Side-chain replacements in a minibinder against a T9SS type A sorting domain

The target was a T9SS type A sorting domain-containing protein from the Bacteroidota/Chlorobiota group: MNNNKIKYDIPFSGNVVIKVVDIIGTPVRVILNEHGSAGNYEVSLDAEALPPGKYYYKVLYSSSNGNGSADLKHAEETIASGQVKIEI

The starting design was an 82-residue minibinder: SLPPAVYNFLIVFRNKKTGEKLYNKVVYNEGEKEFKLVKQEDPIKGIDPKDIAKKVLSETKEEGMKRYEIKDYEVAVVIRKQ

The predicted pose of the binder on its target:
Amino acid sequence: MNNNKIKYDIPFSGNVVIKVVDIIGTPVRVILNEHGSAGNYEVSLDAEALPPGKYYYKVLYSSSNGNGSADLKHAEETIASGQVKIEI
Amino acid sequence: SLPPAVYNFLIVFRNKKTGEKLYNKVVYNEGEKEFKLVKQEDPIKGIDPKDIAKKVLSETKEEGMKRYEIKDYEVAVVIRKQ
Repeated sequence: MNNNKIKYDIPFSGNVVIKVVDIIGTPVRVILNEHGSAGNYEVSLDAEALPPGKYYYKVLYSSSNGNGSADLKHAEETIASGQVKIEI
Repeated sequence: SLPPAVYNFLIVFRNKKTGEKLYNKVVYNEGEKEFKLVKQEDPIKGIDPKDIAKKVLSETKEEGMKRYEIKDYEVAVVIRKQ
């Protein structure tokens, strides 16, 4: 069982996307794409669908307008990143 | 030996009345001992994002988030290490 934890902090309500990329930077999985309120978060990476190897994750944040819609005025910002290793 | 730590501060101001957000980014390289403002949206009079980053770093060197209120703004600072 892999215990890869991804911690991130949402400054204000917005959308969070967690992408897993390989060592070259090629996207291999989107493991979360959800709206979230401000706060501190921790998600476990469920690795059962990923081959063994070294990966990186990025947590991408974009703020939302007061009505919950995406705020296209601001680019996505990386608010967390790290390494993930999937072992047999 | 490890290279000097580099801290990234994403500093988001939210106007309490309108909900509009202003993004700012500050970088601090321990090797250079200098805070650099690398992004600033619509400067707020009397508020320097570098001073906010200095305050945050005086409180913690860990990744995380700090919150403040300054004038008519809520402020959230997300700290990352490179």

The target site included strand residues Asp9, Ile10, Tyr61, Ser63, Ser64 and Glu77 through Ser81, along with loop residues Pro11, Phe12, Lys73 and His74. The structures and all effects on binding were computed by modelling the interface, and none was measured. Each mutant was built on and compared with the reference, meaning the best design up to that point.

V78Y replaced a valine on binder strand 5 that rested against target Pro11. Predicted affinity was lower, and the mutant could not be placed reliably on the target. A tyrosine ring was probably too bulky for this spot.

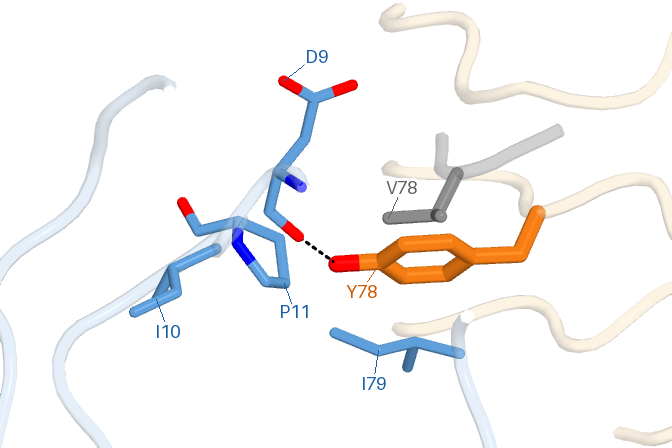
V78Y with target Asp9, Ile10, Pro11 and Ile79, showing the old side chain in gray, the new in orange and the target in blue. These views use one predicted model apiece and draw its polar contacts as dashes; only those that persist from model to model count as bonds in the text.

R80K shortened an arginine on the same strand that lay along target Thr78, Ile79 and Ala80 and hydrogen-bonded to Ser81. It was predicted to be deleterious, leaving the binding mode uncertain. Lysine kept the charge, so arginine's reach and flat guanidinium group may have been what counted.

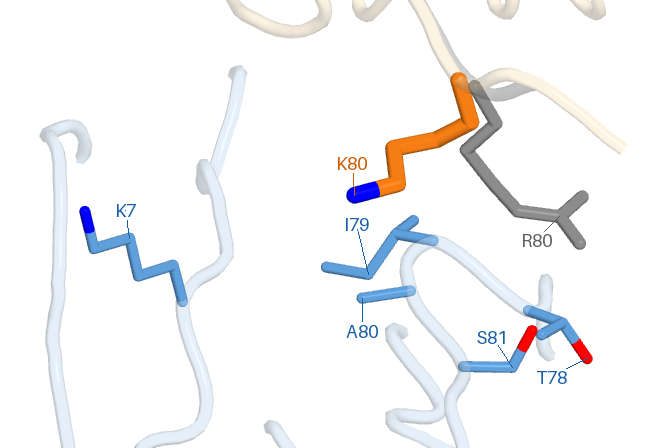
R80K beside target Lys7 and Thr78 through Ser81.

L10M changed a strand 1 leucine that touched target Glu77. Predicted affinity fell. Methionine met target Pro11 and Ile79 instead, and other contacts shifted: binder Arg80 gained a salt bridge to target Asp9, while binder Arg67 lost its hydrogen bond to the target's Ile10 backbone. The new contacts apparently did not repay the disturbance.

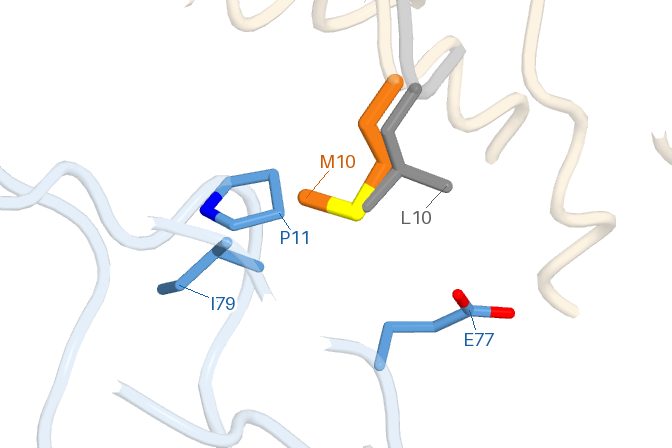
L10M with target Pro11, Glu77 and Ile79.

G64L added a side chain on strand 4, where glycine only grazed target Asp9. The prediction was deleterious, with no dependable complex. Leucine may have crowded the aspartate or strained the binder's own backbone.

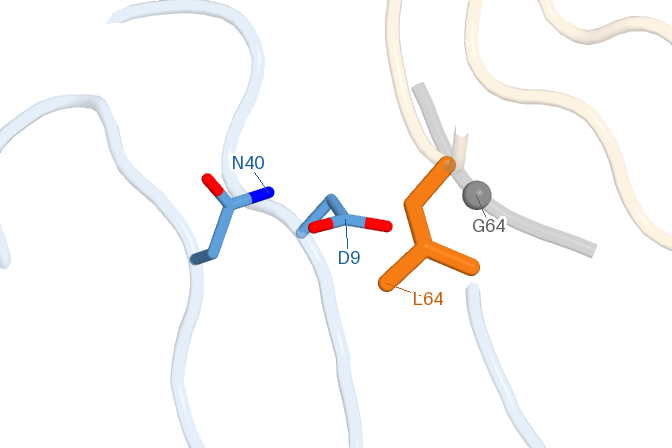
G64L near target Asp9 and Asn40.

E74G removed a strand 5 glutamate side chain that leaned on target Phe12. Predicted affinity dropped steeply, and no clear binding mode remained. Glycine likely gave up cover for the ring and also loosened the strand.

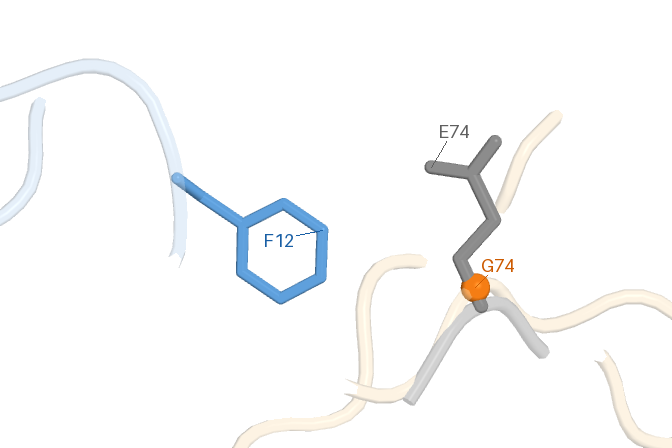
E74G next to target Phe12.

R67N replaced the strand 4 arginine that hydrogen-bonded to the backbone of target Ile10 and Pro11. This was predicted to be strongly deleterious, and the binder's placement became unreliable. Asparagine can donate hydrogen bonds but was probably too short to reach those carbonyls.

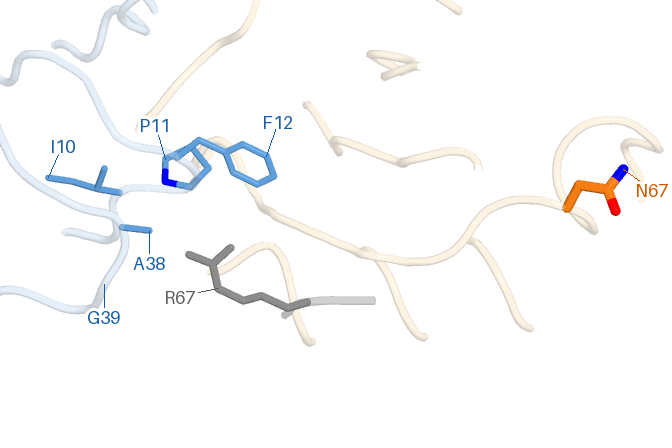
R67N overlaid on the reference complex, with target Ile10, Pro11, Phe12, Ala38 and Gly39.

R67Q and E74D came together, altering both that backbone-binding arginine and the glutamate against target Phe12. The pair had much lower predicted affinity and no trustworthy pose. Both side chains had lost reach, and the cost could not be divided between them.

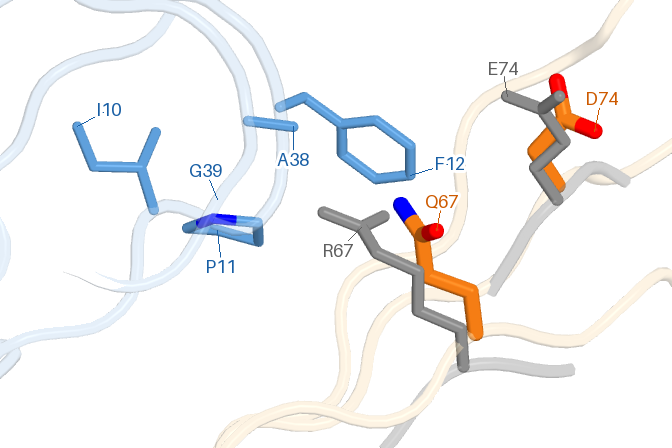
R67Q and E74D with target Ile10, Pro11, Phe12, Ala38 and Gly39.

R67M put a long, nonpolar side chain in place of the arginine bonded to target Ile10 and Pro11. It was predicted to be highly deleterious, again without a convincing complex. Methionine has no side-chain donor, which suggested that length alone was insufficient.

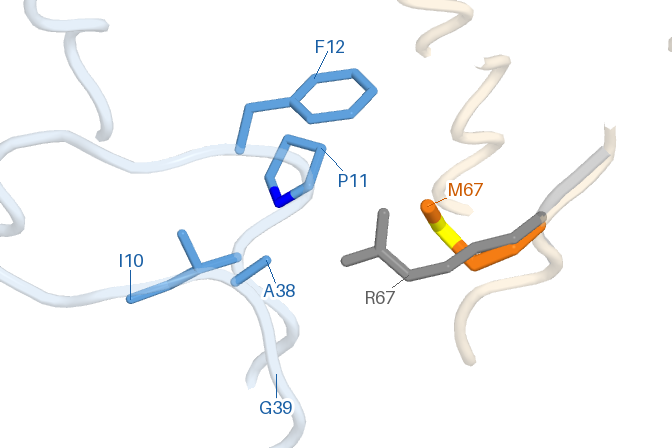
R67M facing target Ile10, Pro11, Phe12, Ala38 and Gly39.

Y23F was combined with E74R. Binder Tyr23, on strand 2, had hydrogen-bonded to the side chain and backbone of target Ser63 and touched His74 and Glu77, while binder Glu74 lay on target Phe12. Predicted affinity was far lower, and the docking was uncertain. The missing hydroxyl, the reversed charge or both could have been responsible.

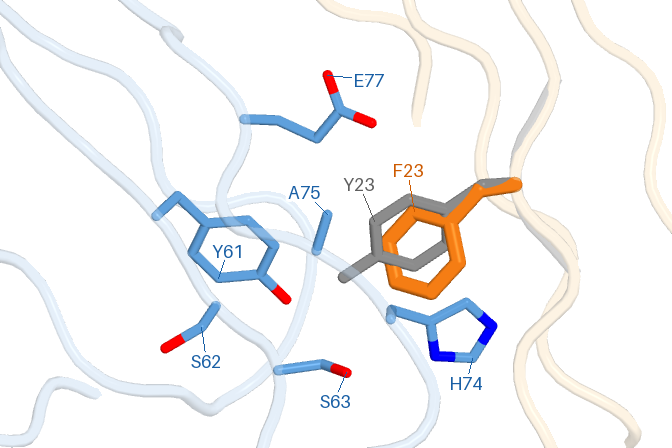
Y23F overlaid on the reference complex, with target Tyr61, Ser62, Ser63, His74, Ala75 and Glu77.

M65F changed a strand 4 methionine that lay across target Asp9, Ile10 and Pro11. The predicted effect was severely deleterious, and no reliable arrangement emerged. A rigid ring presumably could not follow this surface as the flexible methionine had.

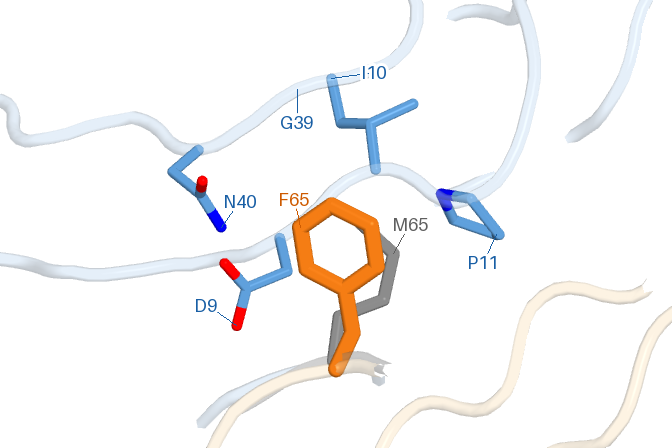
M65F with target Asp9, Ile10, Pro11, Gly39 and Asn40.

V78I added a carbon to the binder valine resting on target Pro11. It was predicted to be beneficial and became the reference. Isoleucine kept Pro11 and also reached target Asp9 and Ile79. It seemed to fill spare room that was too small for tyrosine, while keeping the branched shape that suits a strand.

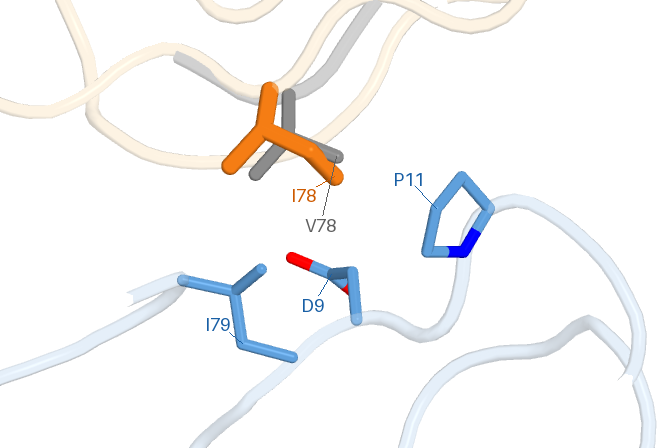
V78I among target Asp9, Pro11 and Ile79.

K21F replaced a strand 2 lysine that touched target Phe12 and Ser63, hydrogen-bonded to the Ser64 backbone, and used its own backbone to bond to target His74. Predicted affinity rose, so K21F joined V78I in the reference. Phenylalanine retained the Phe12, Ser63 and His74 contacts. The Ser64 hydrogen bond disappeared, as did a salt bridge from binder Glu20 to target Lys73, but an aromatic partner for Phe12 plausibly outweighed both losses.

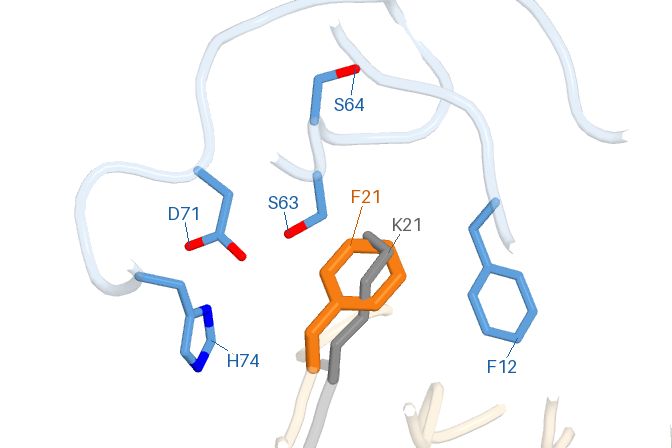
K21F with target Phe12, Ser63, Ser64, Asp71 and His74.

R14K exchanged a strand 1 arginine lying against target Phe12 for another basic residue. It was predicted to be neutral and was not kept. Lysine touched the same ring, suggesting that either long side chain could supply this packing.

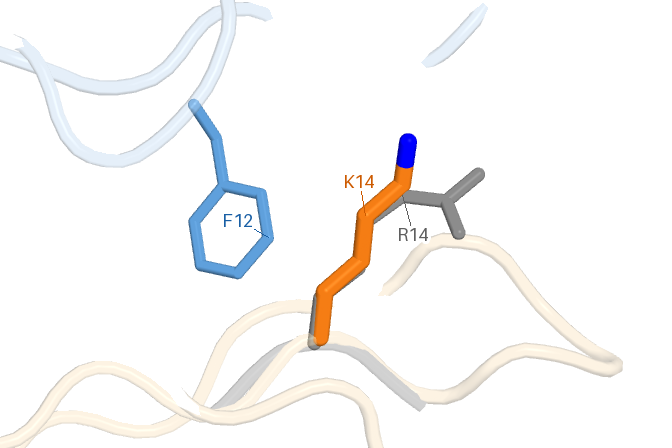
R14K beside target Phe12.

N15D and E41D were made together. Binder Asn15, on strand 1, had no persistent target contact, and binder Glu41, in a loop, hydrogen-bonded to target His74. Predicted affinity was higher, and both entered the reference. Asp41 kept the His74 bond, and Asp15 still made no steady contact. Binder Arg80 gained packing against target Thr78 and Ala80, but several contacts were lost, including binder Tyr23's bond to the target's Ser63 backbone. The contacts did not clearly explain the gain, and neither replacement could be credited alone.

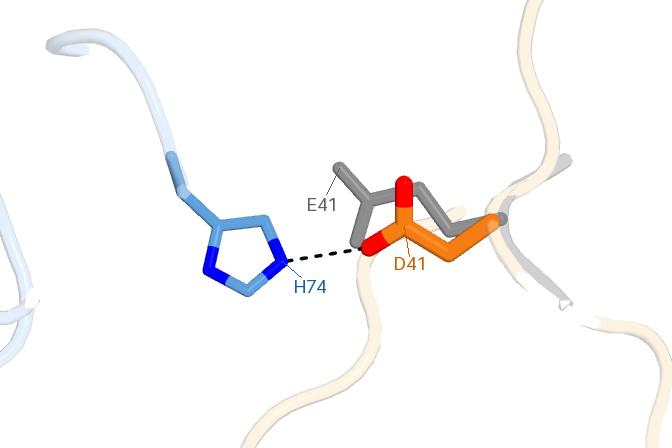
E41D with target His74.

F21Y was paired with E74R. Both old residues touched target Phe12, and binder Phe21 by now met target Ser63 and Ser64 as well as bonding through its backbone to His74. The combination was predicted to be deleterious. Both new residues still touched Phe12, and Tyr21 gained a hydrogen bond to the target's Ser64 backbone but lost the one to His74. That trade or the charge reversal may have been costly, though neither replacement was tested alone.

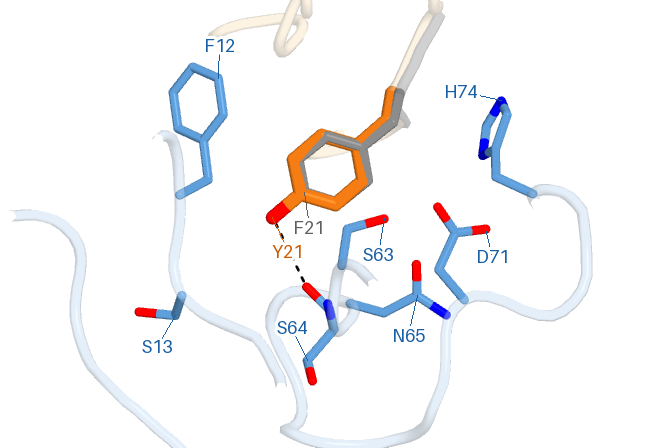
F21Y with target Phe12, Ser13, Ser63, Ser64, Asn65, Asp71 and His74.

A76W enlarged a strand 5 alanine tucked against target Pro11 and Phe12. Much lower affinity was predicted, with no credible docking. Where a methyl group already reached the target, an indole probably held the surfaces apart.

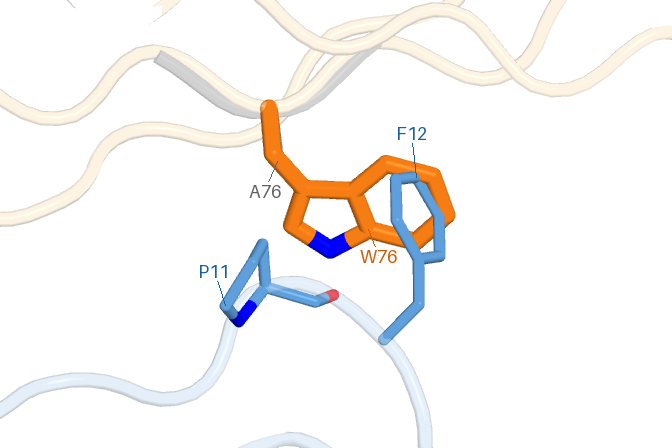
A76W overlaid on the reference complex, with target Pro11 and Phe12.

R67A cut back the binder arginine bonded to the backbone of target Ile10 and Pro11. The mutant was predicted to be strongly deleterious and had no well-defined pose. Like the other replacements here, it pointed to a need for a long, charged hydrogen-bond donor.

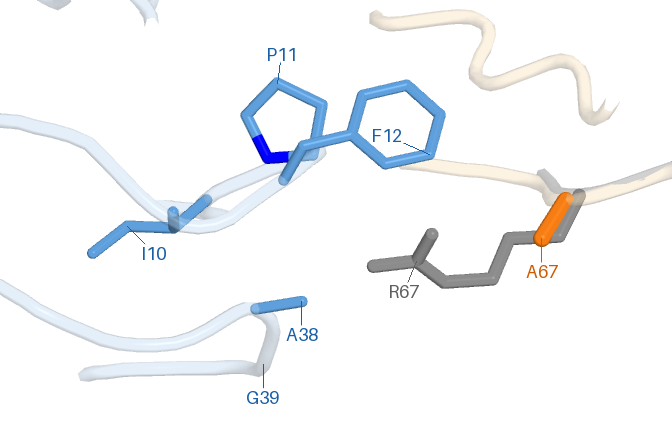
R67A overlaid on the reference complex, with target Ile10, Pro11, Phe12, Ala38 and Gly39.

The best design carried N15D, K21F, E41D and V78I. Its interface was modelled with confidence, and its predicted affinity was far higher than that of the start: SLPPAVYNFLIVFRDKKTGEFLYNKVVYNEGEKEFKLVKQDDPIKGIDPKDIAKKVLSETKEEGMKRYEIKDYEVAVIIRKQ

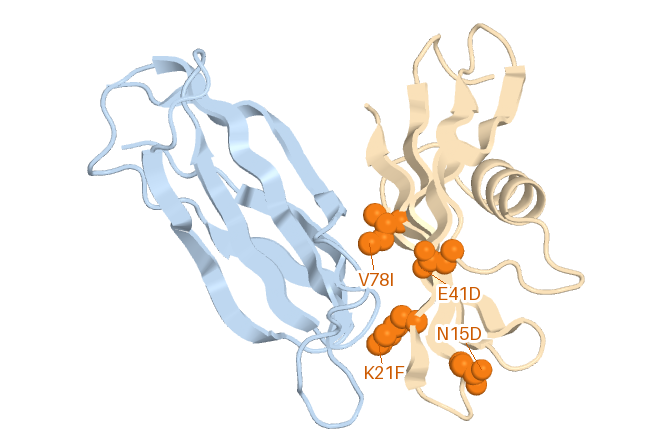
The final complex, with the target in pale blue, the binder in pale orange and side chains that differ from the start as orange spheres.

Overall, the predictions favored a binder fitted closely around target Pro11 and Phe12. That meant a flexible Met65, a small Ala76, a medium, branched Ile78 and an aromatic Phe21, with Val12, Glu74 and arginine or lysine at 14 also lining the target's ring. Binder Arg67, bonding to the target backbone, tolerated none of the replacements tried. Arginine was also preferred to lysine at binder position 80, along target Thr78 through Ser81, and leucine to methionine at 10.

The favored design also held target Ser63 with Tyr23, His74 with Asp41, and Glu77 with salt bridges from Lys25 and Lys39, although none of these was tested in isolation. The predictions argued against leucine at binder position 64, large rings at 65, 76 or 78, glycine at 74, and giving up the arginine at 67.